Q: What is the target, and where does the binder sit?

A: It is a cell wall hydrolase from Sphingomonas lacunae. The binder, a nanobody, covers a site made mostly of loops, with a short strand and a little helix. All structures and effects on binding here are computational predictions, not measurements.

Q: Here are the sequences, numbered straight along each chain rather than by an antibody scheme.

Target: MTPPSIPFPPASSETQLVIRHDSLAALVAATPHREPEDNDLRCLATGVYFESRGEPLDGQLAVANVILNRASSGRFASSACAVLTQPGQFSFVRRGVIPSPSTSAAWRAAVAVARIAREEQWHSPAPGALFFHARHVSPGWARPVVARLGNHIFYR

Starting binder: QVQLVETGGGLVQAGGSLRLSCATSGFDFSPFPMGWYRQAPGKERELVASIIDNGGTNYADSVKGRFTISRDNAKNTISLEMNSLKPDDTAVYYCNIISASGGPNNNWGQGTQVTVSS

This is the structural model for those sequences.
């Protein structure tokens, strides 16, 4: 039985209370939407915004986790900003420049999703995913599918 | 400066073979999927072969069994061995990085022309 009835801030190194939310949507609504306070969070949110705006929240969270999984893998770059700027990987990044999204409801949702992902406040909907594509794209990857979320298919 | 340079094209008779090479520079492509694409006159560019970081491959049905993609991460190259060539294989061939979202990078090399005469 999941006890999701009491909200809890992100855990410190000593966890005294566990506050849970009944849904990802409820957690997103409870998570700060204010502008990112550090550049790594801004890059992560920007990746979510450009790659998954208009997708369901679990699809947006899966995209955030792809970026974070790459950053922690030891085989890609070692930060969200560096992962986004690797050549040929994220088409919204041109010539190494990560654009600044305009303020919008979609941007604020992406910021909240990025915070949730970085602080591991929700289970990954696509565990270990490193790649994804829209359902109509056929990249021919010989990799395991780990989730189908919204219009995206996620691969390890 | 990220660069992709395709070589090895030419004129060959039907049934012949060619080996294309793609030299990459300005980045470490070893963790990324790579692909060979082709564009025939009046047609859209299409993916014909792909190879992922651990060597797993995939091929378009039209080339399966005749083409072999390979990569050499130490030399920053990918290759396409083309056997049993047909006139329908006539195209400009390009290599590219396959993005995190499954599409090609927007920056293409000049490509290499393959012409198969009947």
């Amino acid at each position: 039985m999941t006890p999701p009835s009491i909200p809890f801030p992100p855990a410190s190194s000593e966890t005294q209370l566990v506050i849970r939310h009944d849904s990802l949507a409820a957690l997103v609504a409870a998570t700060p939407h204010r502008e990112p306070e550090d550049n790594d969070l801004r890059c992560l949110a920007t990746g979510v915004y450009f790659e998954s705006r208009g997708e369901p929240l679990d699809g947006q969270l899966a995209v955030a986790n792809v970026i974070l999984n790459r950053a922690s893998s030891g085989r890609f770059a070692s930060s969200a900003c560096a992962v986004l700027t690797q050549p040929g990987q994220f088409s919204f990044v041109r010539r190494g420049v990560i654009p600044s999204p305009s303020t919008s409801a979609a941007w604020r949702a992406a910021v909240a999703v990025a915070r949730i992902a970085r602080e591991e406040q929700w289970h990954s909907p696509a565990p270990g995913a490193l790649f994804f594509h829209a359902r109509h794209v056929s990249p021919g990857w010989a990799r395991p599918v780990v989730a189908r979320l919204g219009n995206h298919i996620f691969y390890r | 400066q990220v660069q992709l340079v395709e070589t090895g094209g030419g004129l060959v008779q039907a049934g012949g073979s060619l080996r294309l090479s793609c030299a990459t520079s300005g980045f470490d492509f070893s963790p990324f999927p790579m692909g060979w694409y082709r564009q025939a006159p009046g047609k859209e560019r299409e993916l014909v072969a792909s190879i992922i970081d651990n060597g797993g491959t995939n091929y378009a049905d039209s080339v399966k069994g005749r083409f072999t993609i390979s990569r050499d991460n130490a030399k920053n190259t990918i290759s396409l061995e083309m056997n049993s060539l047909k006139p329908d294989d006539t195209a400009v061939y390009y290599c590219n990085i396959i993005s995190a979202s499954g599409g090609p990078n927007n920056n293409w090399g000049q490509g290499t022309q393959v012409t198969v005469s009947s």

The first step makes two replacements in CDR1. Phe29 has no stable contact, and Pro31 rests on target Phe76. Does the binder bind better with F29L and P31I?

A: Yes, it is predicted to, and this becomes the best design so far, on which new steps build. Ile31 still meets target Phe76, Leu29 has no lasting partner, and binder Ile97 gains target Gly88. Isoleucine may suit the aromatic ring better, but neither replacement can be credited alone.

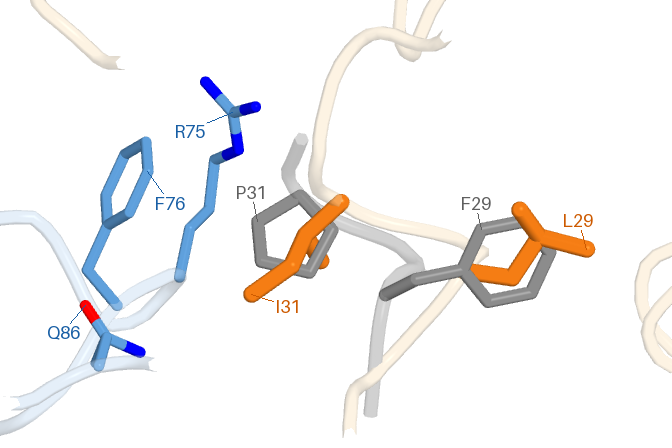
P31I and F29L with target Arg75, Phe76 and Gln86, old side chains in gray, new in orange and target residues in blue. The close-ups each come from a single predicted structure, whose polar contacts are dashed; the text goes by what most predictions agree on, which may be fewer bonds.

Q: Binder Ile31 touches target Phe76, and Ile52 in CDR2 lies against target Trp141, Ala142 and Arg143. Do I31V and I52L strengthen or weaken the complex?

A: They weaken the modelled complex. Those contacts persist and Val31 adds a backbone hydrogen bond to target Arg75, but binder Pro33 loses target Trp141. The altered shapes may disturb packing around that ring.

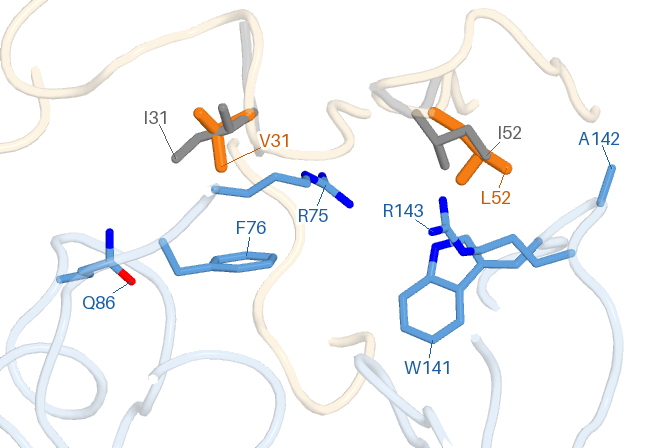
I52L and I31V with target Arg75, Phe76, Trp141 and Arg143.

Q: In CDR3, Gly102 pairs backbones with target Phe132, and Asn105 touches target Gly88. What consequence do G102D and N105R have?

A: Predicted binding becomes much weaker. The binder cannot be placed reliably, so no contacts explain why.

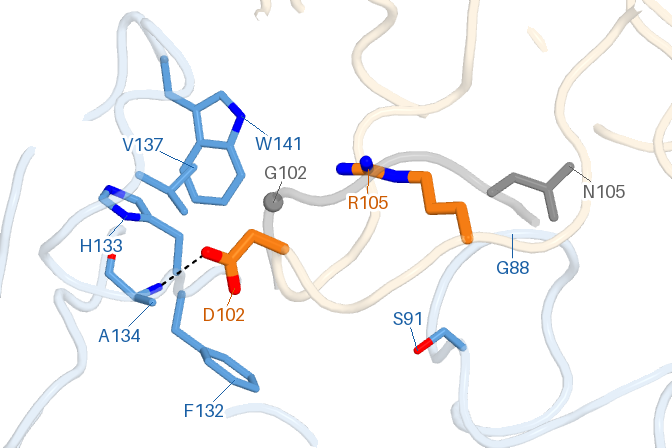
G102D and N105R with target Gly88, Ser91 and Phe132.

Q: Binder Phe32 sits against target Phe76, Gln86 and Gln89, and binder Ile52 against target Trp141 through Arg143. Would F32R with I52G make binding worse or better?

A: Far worse, by prediction, with no dependable arrangement of the complex. Removing two hydrophobic side chains at once is a plausible cause.

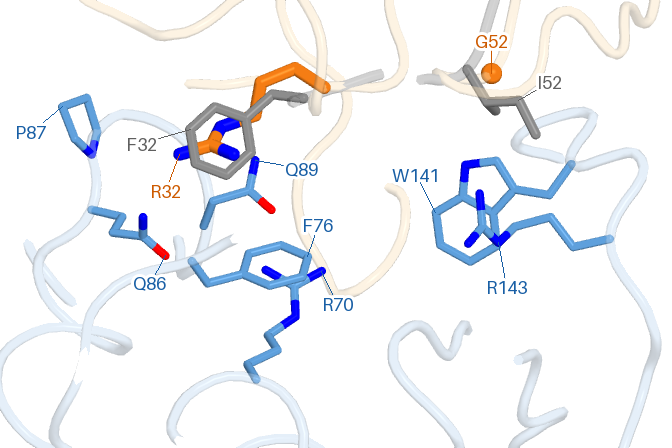
F32R and I52G with target Phe76, Gln89, Trp141 and Arg143.

Q: Ile98 in CDR3 touches target Trp141 and has a backbone hydrogen bond to Gln89, while binder Asn105 meets target Gly88. Do I98T and N105K improve binding?

A: No, computed binding is far worse. Both keep their partners, but binder Phe27 loses target Pro87, and binder Ser50 its bond to target Pro139. Threonine may cover the tryptophan poorly, or lysine may crowd the loop.

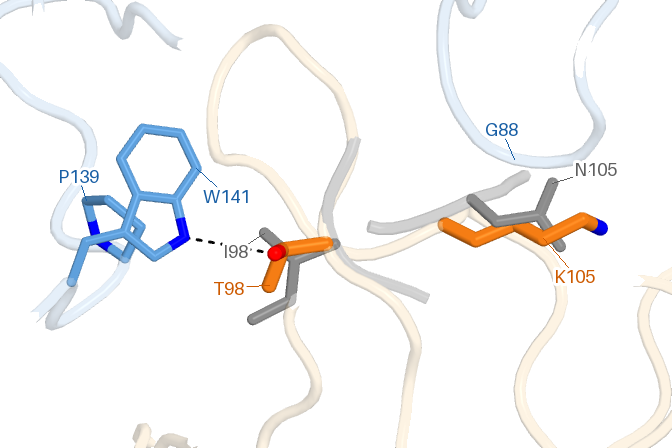
I98T and N105K with target Gly88, Pro139 and Trp141.

Q: Does the binder bind better with F32Q alone, replacing the ring that meets target Phe76, Gln86 and Gln89?

A: No, it is predicted to bind far worse. Gln32 hydrogen-bonds to target Gln89 but loses the ring's packing, and binder Phe27, Ile98 and Asn105 also shed contacts. A polar bond apparently cannot replace that broad aromatic surface.

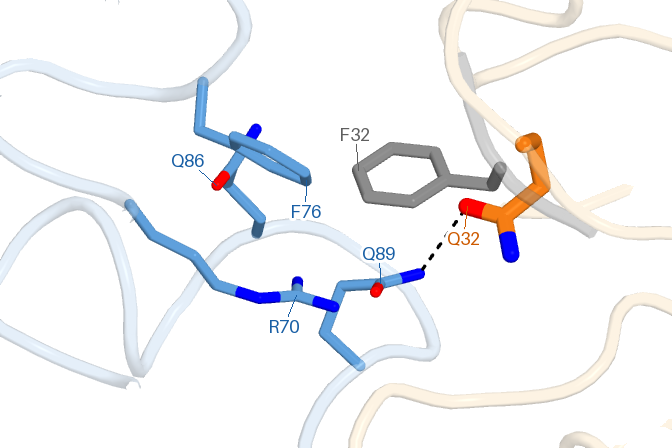
F32Q with target Phe76, Gln86 and Gln89.

Q: In CDR3, Ser99 touches target Gln89, and Ala100 meets target Phe90 while pairing backbones with Gln89 and Phe132. Do S99A and A100L strengthen or weaken the complex?

A: They greatly weaken it in the model. Ala99 keeps its contact. Leu100 reaches target Val66, Arg70 and Phe131 but loses the backbone bond to Phe132, which binder Ser101 also leaves. The bulk probably pushes CDR3 off the strand.

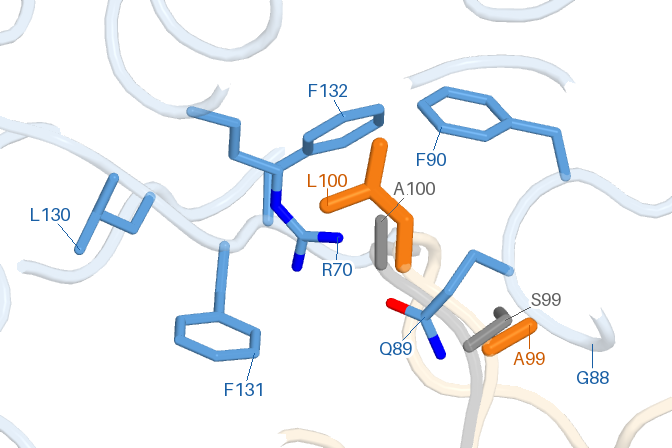
A100L and S99A with target Arg70, Gln89, Phe90 and Phe132.

Q: Pro33 in CDR1 nestles against target Phe131 and Trp141. What does P33L do?

A: Predicted binding becomes much weaker. Leucine touches both rings, but binder Ser50 loses its bond to target Pro139. Proline's compact, rigid shape may matter more than added hydrophobic surface.

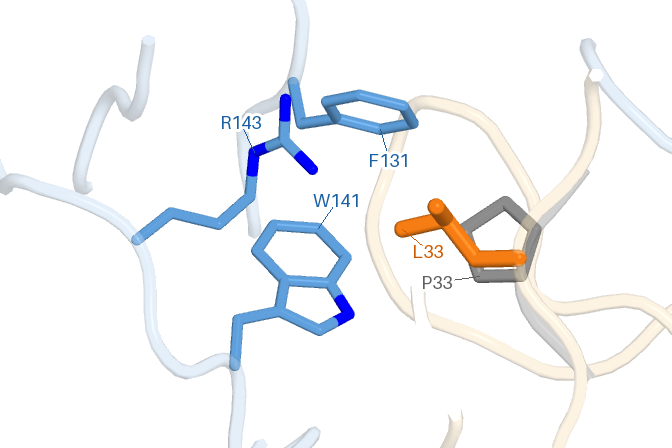
P33L with target Phe131, Trp141 and Arg143.

Q: Binder Phe32 covers target Phe76, Gln86 and Gln89, and binder Ala100 bridges target Gln89 and Phe132. Would F32W with A100M make binding worse or better?

A: Far worse is the prediction, and no trustworthy placement emerges. Either larger side chain might overfill its space, but there are no contacts to confirm that.

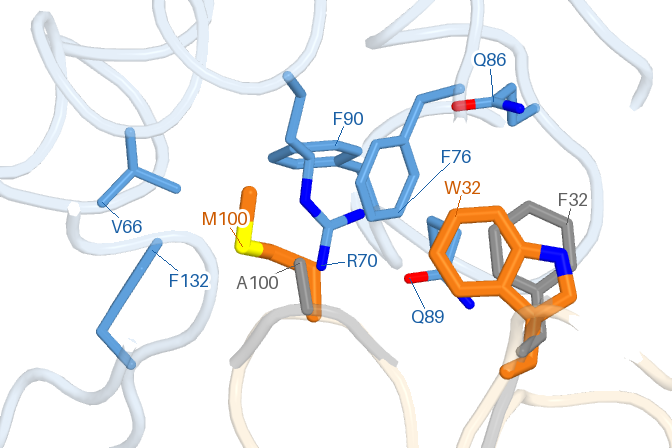
A100M and F32W with target Phe76, Gln89, Phe90 and Phe132.

Q: Gly26 in CDR1 only grazes target Pro87. Does G26L improve binding?

A: No, it makes modelled binding worse. Leu26 finds no stable partner. Binder Ile97 gains target Pro87, while binder Ser50 loses its bond to target Pro139. These shifts offer no clear explanation.

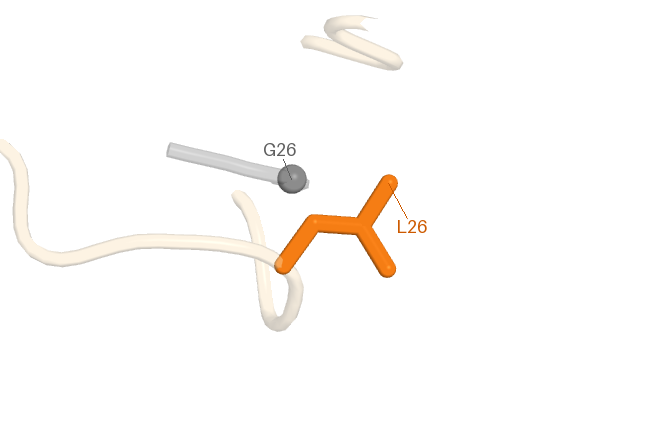
G26L, with no target residue near enough to draw.

Q: Binder Pro33 meets target Phe131 and Trp141, and Asn106 in CDR3 brushes target Ser91 and Arg94. Does the binder bind better with P33Q and N106T?

A: No, it is expected to bind worse. Gln33 keeps both rings and hydrogen-bonds to target Arg143, while Thr106 has no regular partner. Binder Phe32 loses target Phe76 and Gln86, and binder Ile98 its bond to target Gln89. Proline may help position the neighbouring Phe32.

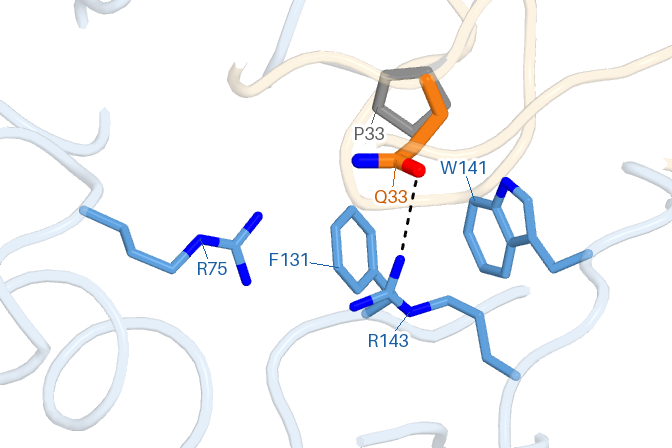
P33Q with target Phe131, Trp141 and Arg143.

Q: Binder Asn105 rests on target Gly88. Does N105G strengthen or weaken the complex?

A: It strengthens the predicted complex and joins the best design so far. Gly105 hardly reaches target Gly88, but binder Ile97 gains target Pro87 and binder Asn106 settles against target Ser91. Removing the side chain may let CDR3 lie closer.

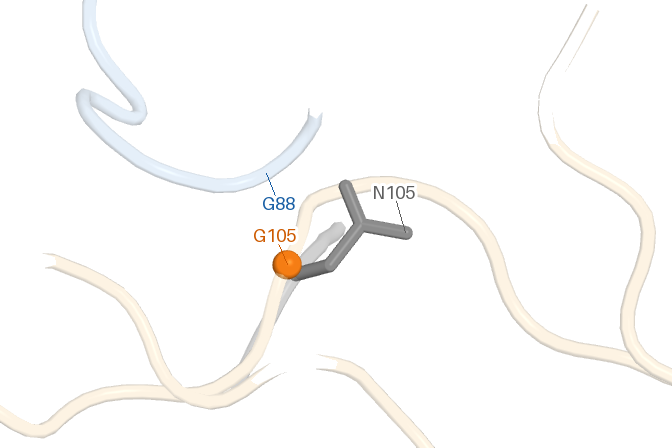
N105G with target Gly88.

Q: Binder Ala100 meets target Gln89, Phe90 and Phe132, and binder Gly105 skims target Gly88. What consequence do A100S and G105Y have?

A: Computed binding becomes much weaker. Ser100 adds a hydrogen bond to target Gln89 and Tyr105 leans on target Gly88. However, binder Gly102 and Asn106 lose their bonds to target Phe132 and Ser91, and binder Ile97 leaves target Pro87. Tyrosine's bulk or serine's polarity could be responsible.

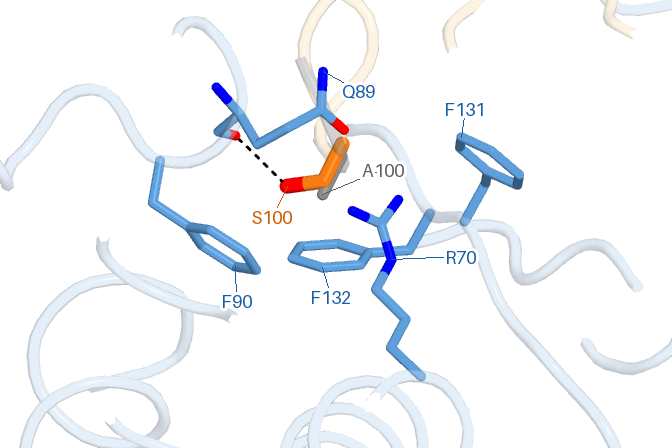
A100S with target Gln89, Phe90 and Phe132.

Q: Would G105S alone, at that glancing contact with target Gly88, make binding worse or better?

A: Neither, as modelled, so glycine stays. Ser105 touches target Gly88, while binder Ile97 and Asn106 lose their packing against target Pro87 and Ser91. Small size may therefore matter more than those particular contacts.

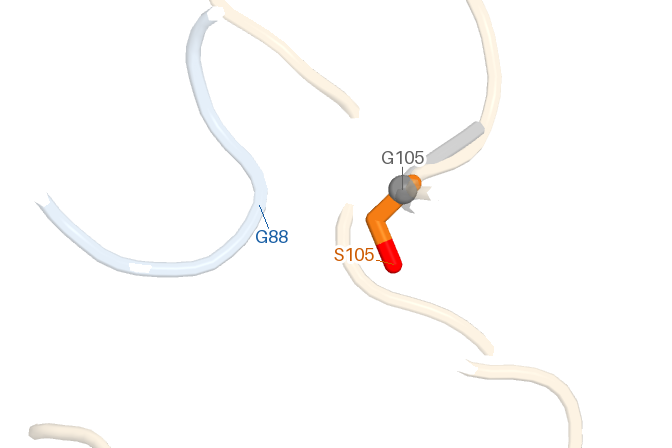
G105S with target Gly88.

Q: In CDR3, Ser99 lies against target Gln89, and Ser101 against target Phe132. Do S99G and S101A improve binding?

A: Yes, by prediction, and both are kept. Gly99 lightly brushes target Gly88, Gln89 and Trp141, and Ala101 stays on target Phe132, though binder Asn106 stops packing against target Ser91. Glycine may ease the loop's bend, and alanine may suit the nonpolar ring, but their effects cannot be separated.

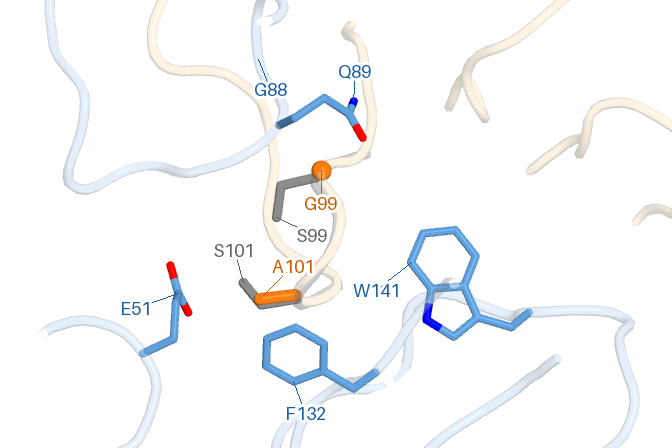
S101A and S99G with target Gly88, Gln89, Phe132 and Trp141.

Q: Binder Ala100 still touches target Phe90 and bonds to target Gln89 and Phe132. Does the binder bind better with A100W?

A: No, predicted binding is far worse, and the binder's position becomes uncertain. Tryptophan is probably too big to allow that backbone pairing.

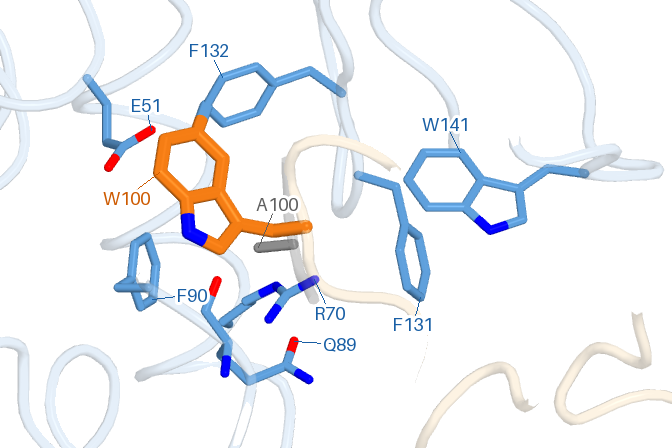
A100W with target Arg70, Gln89, Phe90 and Phe132.

Q: Thr57 in CDR2 grazes target Ala142, and binder Ala100 has those same partners. Do T57S and A100F strengthen or weaken the complex?

A: They greatly weaken the modelled complex. Ser57 has no lasting contact. Phe100 reaches target Glu51, Val63, Val66, Ile67 and Arg70 but loses the backbone bond to target Phe132, and binder Val2 and Ile97 leave target Pro87. As with leucine, extra packing seems not to repay the lost pairing.

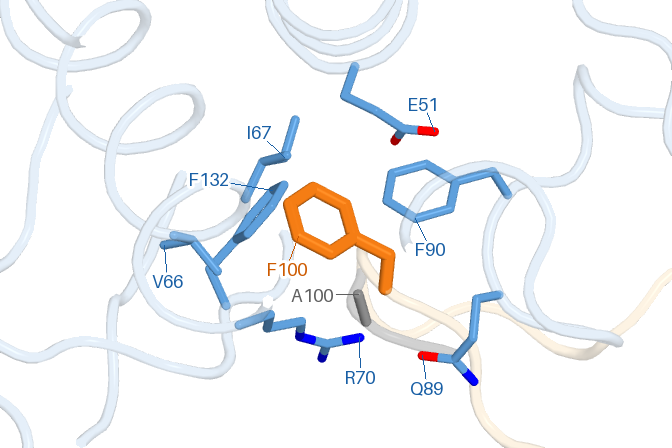
A100F with target Glu51, Val66, Arg70 and Phe132.

Q: Which design is best overall?

A: The one carrying F29L, P31I, S99G, S101A and N105G. It is predicted to bind far better than the start, with a confidently modelled interface.

Final binder: QVQLVETGGGLVQAGGSLRLSCATSGFDLSIFPMGWYRQAPGKERELVASIIDNGGTNYADSVKGRFTISRDNAKNTISLEMNSLKPDDTAVYYCNIIGAAGGPGNNWGQGTQVTVSS

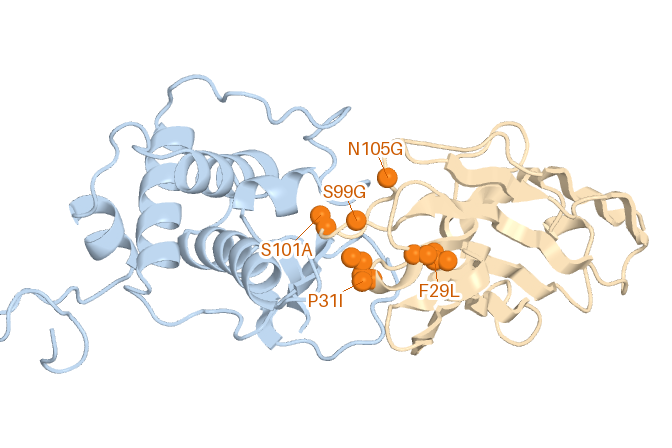
The final complex, with the target pale blue, the binder pale orange and the changed side chains as orange spheres.

Q: What does this target want from a binder?

A: The predictions favor a compact CDR3 whose backbone, at Ala100 and Gly102, pairs with target Gln89 and Phe132. They prefer alanine at binder position 100 and small residues at 99, 101 and 105. Around that, they favor binder Phe32 against target Phe76, Gln86 and Gln89, and nonpolar binder Pro33, Ile52 and Ile98 around target Trp141. Binder Asp53 forms salt bridges with target Arg75 and Arg143, though no step varies it.

The predictions argue against bulk at binder positions 100 and 105, polar replacements for Phe32, and giving up Pro33 or Gly26. Added contacts do not appear to help when they cost the backbone pairing.